# Shaping a minibinder for an Arthrobacter Hpt domain

The starting design is a 94-residue minibinder that rests two helices against its target, an Hpt domain-containing protein from an unclassified Arthrobacter.

Target sequence: MRAVTVPERRRLPLVDRETLDRLQDHLDHPTAVRSFVLEFVQAWDERYLRLSTDIEQCNSVSALDAILSIKTTSTMVGAVRLAQLASGVEDLIRVDEFSAAAELLPRLNSCALETTEELLLGGEAASDEETPG

Starting design: SRKEYIKFLLKILRKALKRLAESEEEKKEIDEFFEKLEKINSLDEIDIKLREFFKSKGFPRYNKDFDKYFPESTNPQTRLEHYAELILNLAEQQ

Backbone model:
């Protein structure tokens, strides 16, 4: 009956909640997971700027390091779509296709911004001190 | 803060290694080791100590590809991120 609905030409979800739930199970308190997610969200603009600068300068060593950090931390927070895009950028950096890598950067950035919104709405990073003055 | 981020990565790695541990004695060894690591400010020194610790545990017990992460020329923070992600993934596979 529901044998097969779907080709998977589809993309991955922005956030895999099972991954994030497992991270919380490994850590004994939600404050630690919230802190990690918040650091991931708050560090994105700086990480993106460093990556884009390294790609524009064709600095393969630094660009590779930057994209590997993005891919790995995205994987840990369950940002599976961002991690997949980062893997694509990584592949291009490894073969010195910097122009092609640069063409993917706006998509990477858009995905990251959507991902960070979903991470914050997912509750684990909901601010507990958001009393704006 | 970057220091809190490094401490968090060490906490992830510590907990994942304890889940893979085969005995309570091994869990205590892991705890003692990571408590010493948390007092070290140099990420380069932390990286060296982690490599020594993993060798003492008899690789490839955790993962045959683990040695790839030690000899690669990435900076210590990126390498620590890789260690944490790898061991966490293994612990979840059991």

The binder's helix 1 lies across the target's Leu23, His26, Leu27 and Phe36. Its helix 5 and the preceding loop follow the target from Asp65 to Met76 and reach over to Arg22.

All structures and binding outcomes here come from computation, not measurement. Each round makes substitutions in the best design so far, and they carry forward only if predicted binding improves.

## Helix 5 and the loop before it

Problem: The binder's loop residue Asn75 hydrogen bonds to the target's Asp65 through both backbone and side chain. What does Asn75Asp do?

Solution: The variant is expected to be a much weaker binder. Both bonds vanish, and Asp75 only grazes the target's Arg50, probably because Asp65 repels the new negative charge.

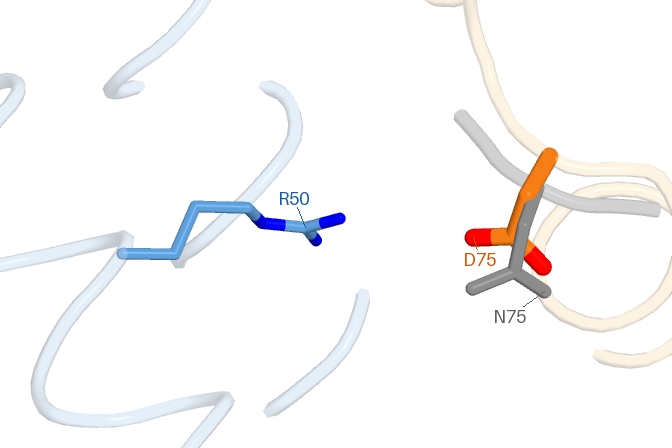
Asn75Asp near the target's Arg50, with the old binder laid onto the new pose, the old side chain gray, the new one orange and target residues blue. The close-ups each come from a single predicted structure, whose polar contacts are dashed; the discussion ignores those that don't recur across predictions.

Problem: On helix 5, Glu85 rests against the target's Thr72, Thr75 and Met76. How does Glu85Ile fare?

Solution: A much weaker binder is expected. Isoleucine touches the same residues, so the contacts don't explain the loss.

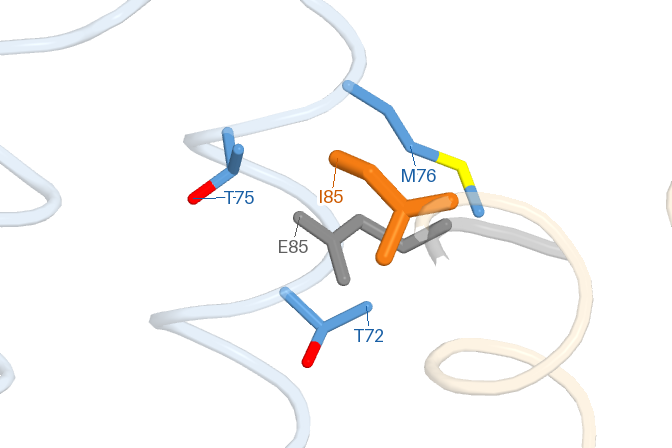
Glu85Ile beside the target's Thr72, Thr75 and Met76.

Problem: The binder's Lys15 touches the target's His26 and forms a salt bridge with Asp28. What if it changes along with Glu85, the neighbor of the target's threonines, in Lys15Tyr/Glu85Ile?

Solution: The pair is expected to be a weaker binder. Tyr15 trades the salt bridge for a hydrogen bond to His26, while Ile85 keeps the same neighbors. The loss is smaller than with Glu85Ile alone, suggesting that tyrosine partly compensates.

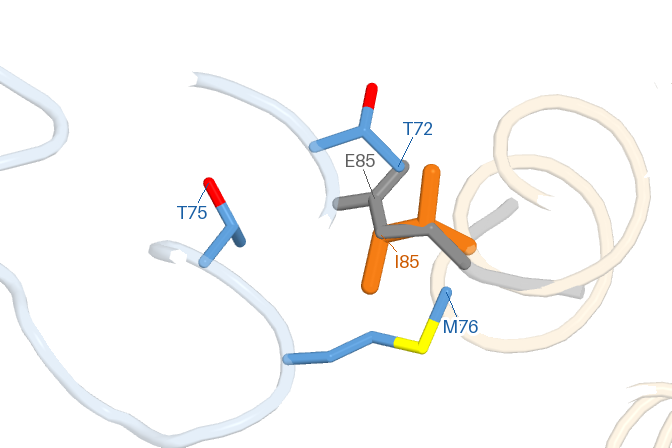
Glu85Ile, from the paired substitution, with the target's Thr72, Thr75 and Met76.

## The contact faces of helices 1 and 5

Problem: Ile12, on helix 1, leans on the target's Leu23. What follows from Ile12Glu?

Solution: This design is expected to be a far weaker binder, and it cannot be placed reliably on the target. A charge is probably costly to bury beside leucine.

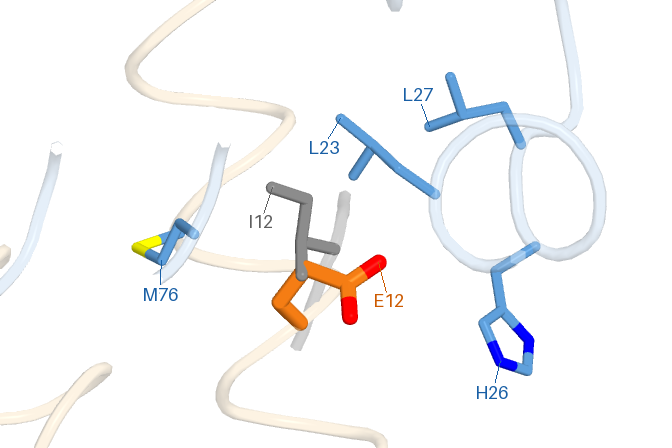
Ile12Glu with the target's Leu23, His26, Leu27 and Met76.

Problem: Thr78, on helix 5, hydrogen bonds to the target's Asp65 and nestles against Leu68 and Ser69. What about Thr78Tyr?

Solution: The expected result is a weaker binder. Tyrosine gains a hydrogen bond to the target's Arg50 but loses the Asp65 bond and the Leu68 contact. Compact threonine seems to fit more closely.

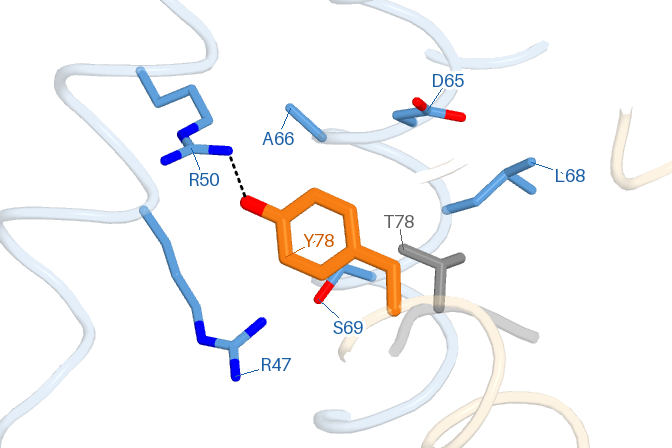
Thr78Tyr among the target's Arg47, Arg50, Asp65, Ala66, Leu68 and Ser69.

Problem: Ile12Lys puts a positive charge where the binder meets the target's Leu23. How does the design respond?

Solution: It is expected to be a much weaker binder, with no dependable bound arrangement. Both charges fare badly here, which points to a need for a nonpolar side chain.

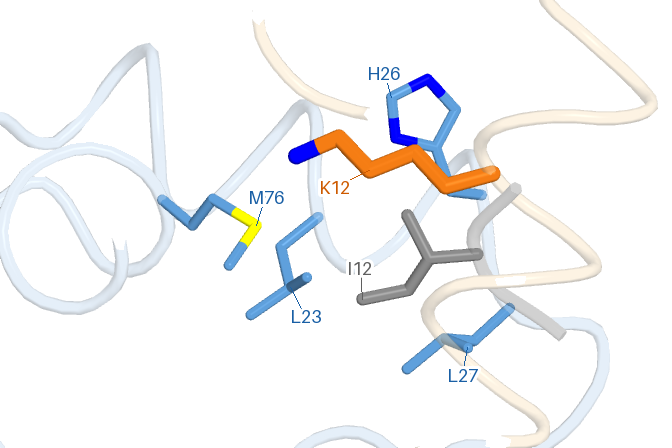
Ile12Lys with the target's Leu23, His26, Leu27 and Met76.

Problem: Glu81, on helix 5, forms a salt bridge with the target's Arg47, hydrogen bonds to Ser69 and touches Thr73. What does Glu81Lys do?

Solution: Reversing the charge is expected to give a far weaker binder, and its placement becomes uncertain. Lysine likely turns attraction to Arg47 into repulsion.

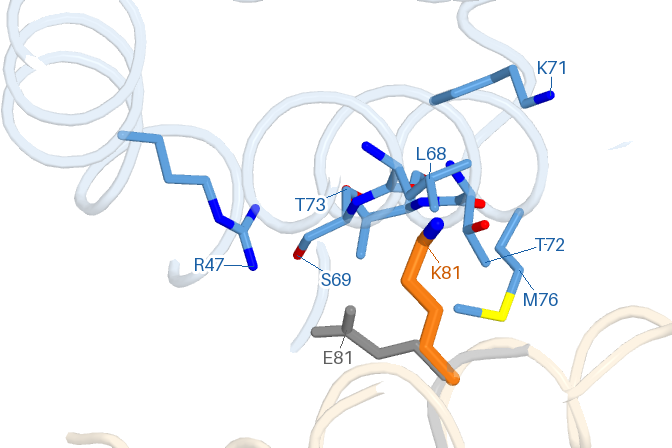
Glu81Lys laid onto the earlier design's pose, with the target's Arg47, Ser69, Thr73 and nearby residues.

Problem: What if the same partner of the target's Arg47 and Ser69 becomes small and neutral, through Glu81Ala?

Solution: Again a far weaker binder is expected, with no clear way to dock. Alanine brings no repulsion, so the glutamate's own interactions appear to matter.

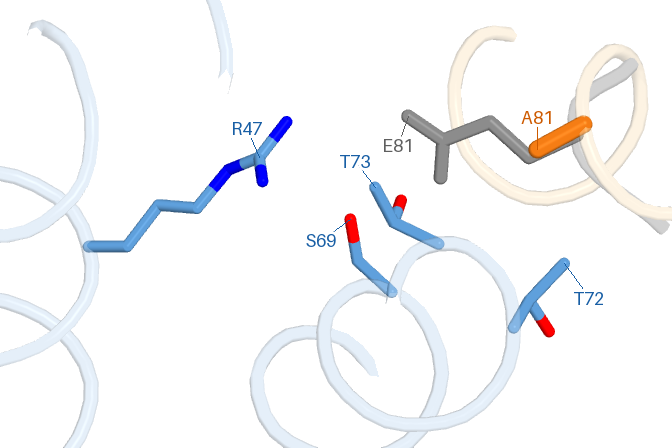
Glu81Ala with the target's Arg47, Ser69, Thr72 and Thr73.

## The N-terminus and the later turns of helix 5

Problem: Ser1, at the binder's tip, just brushes the target's Glu39. Does Ser1Arg change anything?

Solution: The variant is expected to be about as strong a binder, so serine stays. Arginine finds no lasting partner, perhaps because the chain end is too mobile to hold a salt bridge.

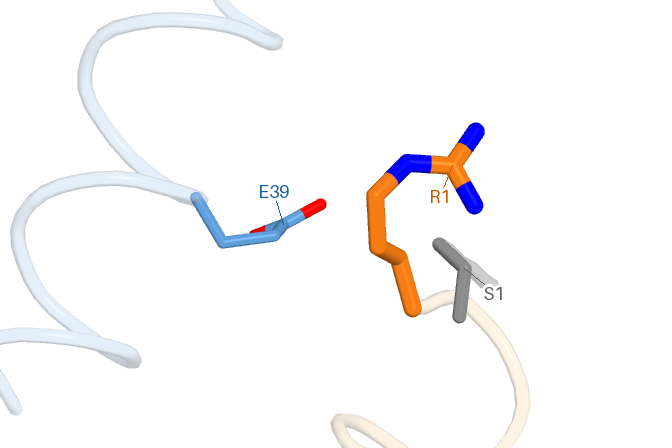
Ser1Arg near the target's Glu39.

Problem: Ala84, within helix 5, makes only glancing contact with the target's Met76. What comes of Ala84Gly?

Solution: Glycine is expected to make a weaker binder. It holds no consistent target contact, and its flexibility may also loosen the helix.

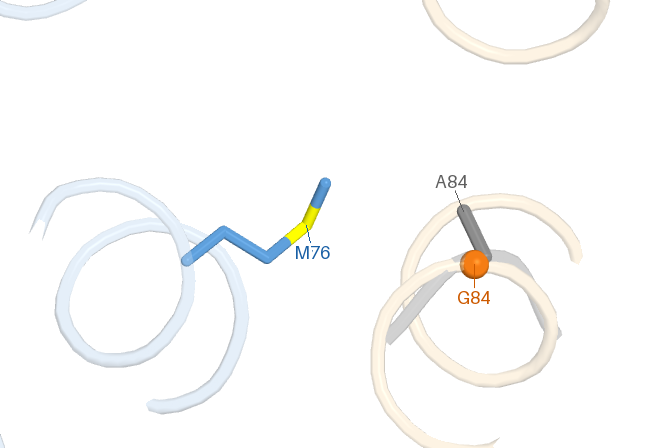
Ala84Gly beside the target's Met76.

Problem: One turn along, the binder's Leu88 sits against the target's His26. How does Leu88Met fare?

Solution: It is expected to be a stronger binder and becomes the best design so far. Met88 still meets His26, and the binder's Phe8, Leu9 and Ile12 gain contacts with the target's Ser35, Phe36 and His26, respectively. The binder's Glu92 loses its salt bridge to Arg22. Flexible methionine may let helix 1 settle more snugly.

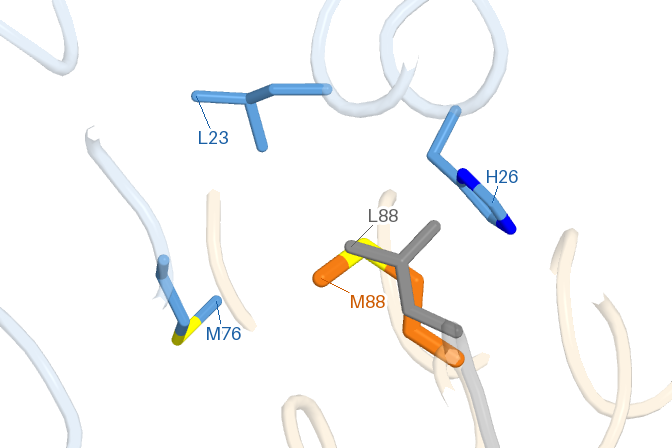
Leu88Met with the target's Leu23, His26 and Met76.

## Along helix 1

Problem: The binder's Ile12 now touches the target's Leu23, His26, Leu27, Phe36 and Met76, while its Ala16 skims His26. What does Ile12Tyr/Ala16Met do?

Solution: A much weaker binder is expected. Tyr12 hydrogen bonds to His26 and Met16 leans on it, but Tyr12 misses Phe36, and the binder's Leu9 loses Phe36 and Met76. Added bulk may displace the helix, though neither substitution can be blamed alone.

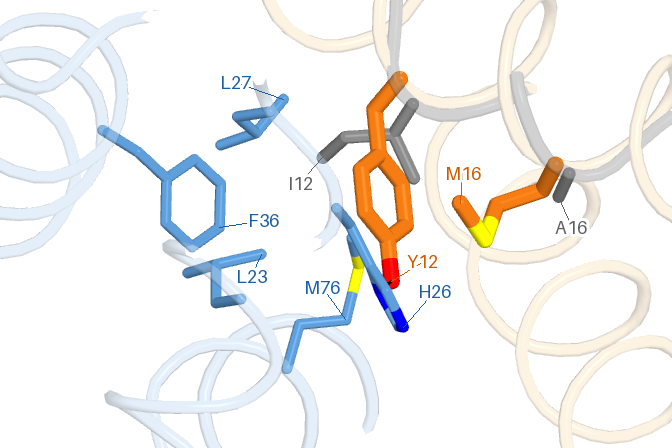
Ile12Tyr/Ala16Met with the target's Leu23, His26, Leu27, Phe36 and Met76.

Problem: The binder's Glu4 has no regular target partner, and its Ala16 scarcely reaches the target's His26. What about Glu4His/Ala16Trp?

Solution: This pair is also expected to be a much weaker binder. His4 stays unengaged and Trp16 meets His26, while the binder's Ile12 loses His26 and Leu27, and its Leu9 loses Phe36. Crowding at position 16 could explain both paired results, but that change is not tested alone.

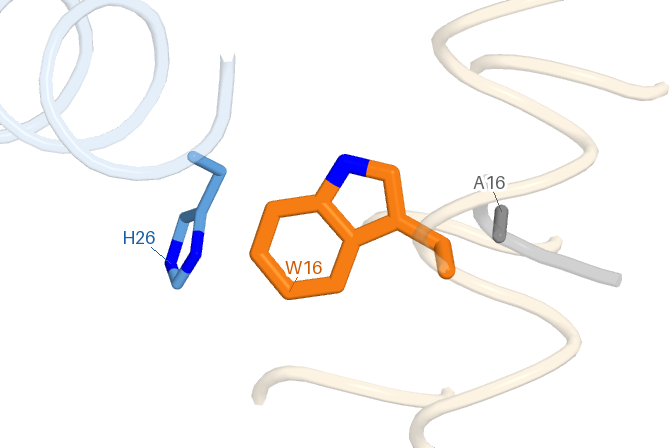
Ala16Trp beside the target's His26.

Problem: The binder's Phe8 spreads across the target's Leu27, Ala32, Ser35 and Phe36. What happens with Phe8Leu?

Solution: The result is expected to be a stronger binder, and Leu8 joins Met88 in the best design so far. Leucine gives up Leu27 and keeps the rest. The contacts alone don't explain the gain, though a smaller aliphatic group may fit more easily than a rigid ring.

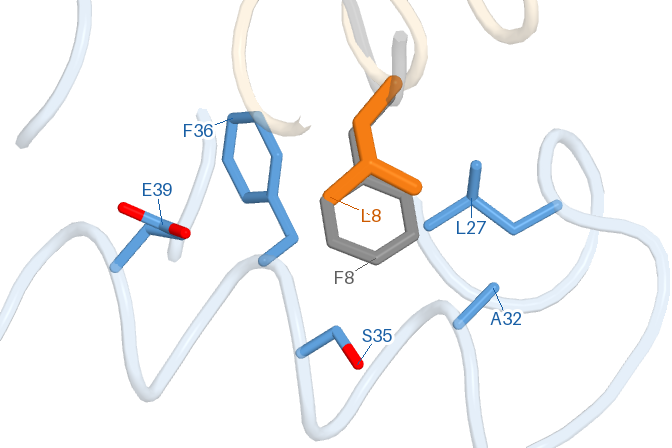
Phe8Leu with the target's Leu27, Ala32, Ser35, Phe36 and Glu39.

Problem: With the binder's Leu8 against the target's Ala32, Ser35 and Phe36, how does Leu8Met compare?

Solution: Neither a stronger nor a weaker binder is expected, so leucine stays. Methionine keeps Ser35 and Phe36 but loses Ala32, suggesting some latitude among nonaromatic, nonpolar side chains.

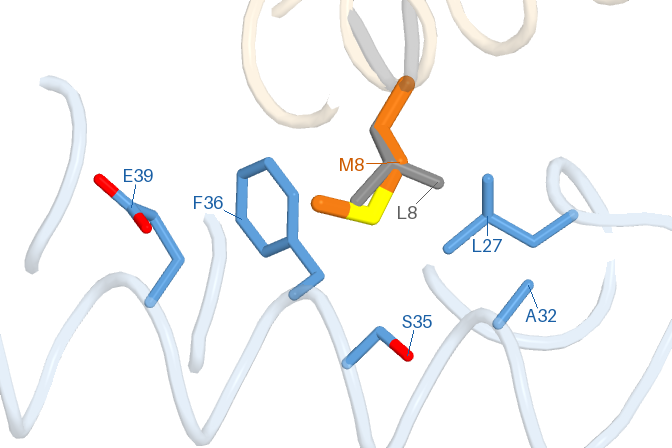
Leu8Met with the target's Leu27, Ala32, Ser35, Phe36 and Glu39.

## Polar side chains around the interface

Problem: Glu85Gln removes the binder's charge beside the target's Thr72, Thr75 and Met76. What is the effect?

Solution: An about equally strong binder is expected, and Glu85 remains. Glutamine keeps the same contacts. Given the isoleucine result, polarity or a long, slender shape seems to matter more than charge.

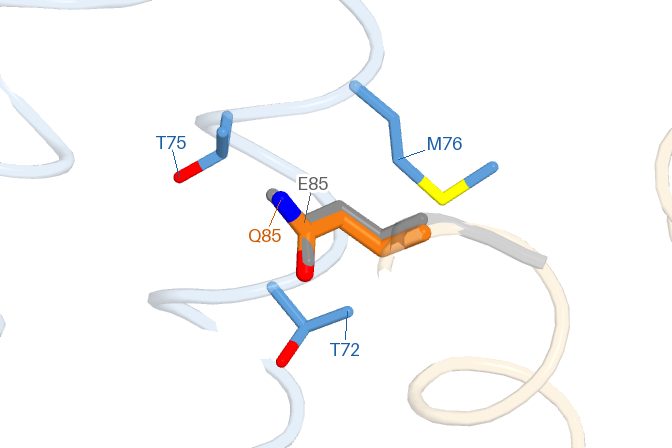
Glu85Gln beside the target's Thr72, Thr75 and Met76.

Problem: Tyr5, on helix 1, touches the target's Phe36 and Glu39 and hydrogen bonds to Arg47, while the binder's Asn75 bonds to Asp65. What does Tyr5Met/Asn75Leu do?

Solution: Together they are expected to make a stronger binder, and both are kept. Met5 retains Phe36 and Glu39 without the Arg47 bond, and the binder's Glu4 now reaches Glu39. Leu75 still lies against Asp65 and keeps the backbone hydrogen bond. The lost side-chain bonds appear dispensable, but neither substitution can take the credit alone.

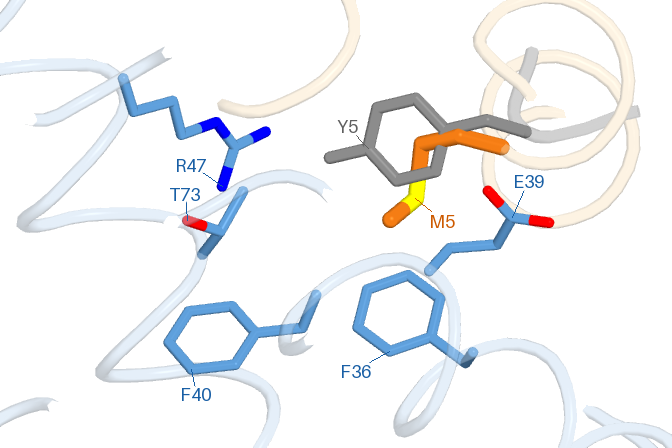
Tyr5Met with the target's Phe36, Glu39, Phe40, Arg47 and Thr73.

## The whole interface

The best design overall carries Tyr5Met/Phe8Leu/Asn75Leu/Leu88Met. It is expected to be a far stronger binder than the start, and its interface is predicted with confidence.

Final design: SRKEMIKLLLKILRKALKRLAESEEEKKEIDEFFEKLEKINSLDEIDIKLREFFKSKGFPRYNKDFDKYFPESTLPQTRLEHYAELIMNLAEQQ

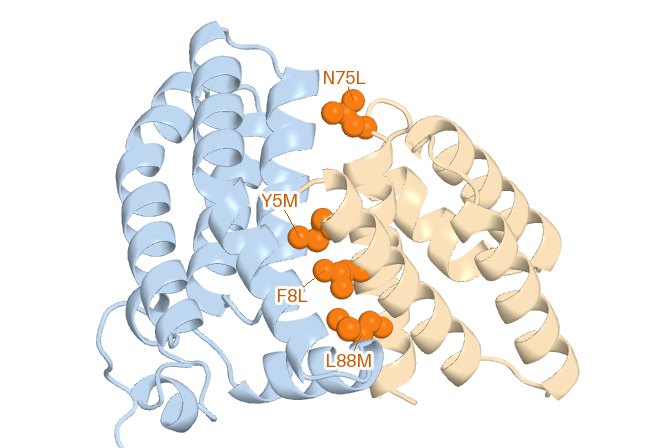
The final complex, with the target pale blue, the binder pale orange and side chains that differ from the start as orange spheres.

The predictions favor medium-sized nonpolar side chains over the target's Leu23, His26, Leu27, Phe36 and Met76. The binder's Ile12 sits at the center, flanked by Met5, Leu9, Met88 and leucine or methionine at position 8.

Beside that patch, they favor specific polar anchors: the binder's Glu81 for the target's Arg47 and Ser69, and its Thr78 and the backbone of residue 75 for Asp65. Binder position 85 accepts glutamate or glutamine.

In the binder, the predictions argue against a charge at 12, aspartate at 75, tyrosine at 78, losing glutamate at 81, glycine at 84 and isoleucine at 85. Extra bulk around 12 and 16 also looks unfavorable, although that evidence comes only from paired substitutions.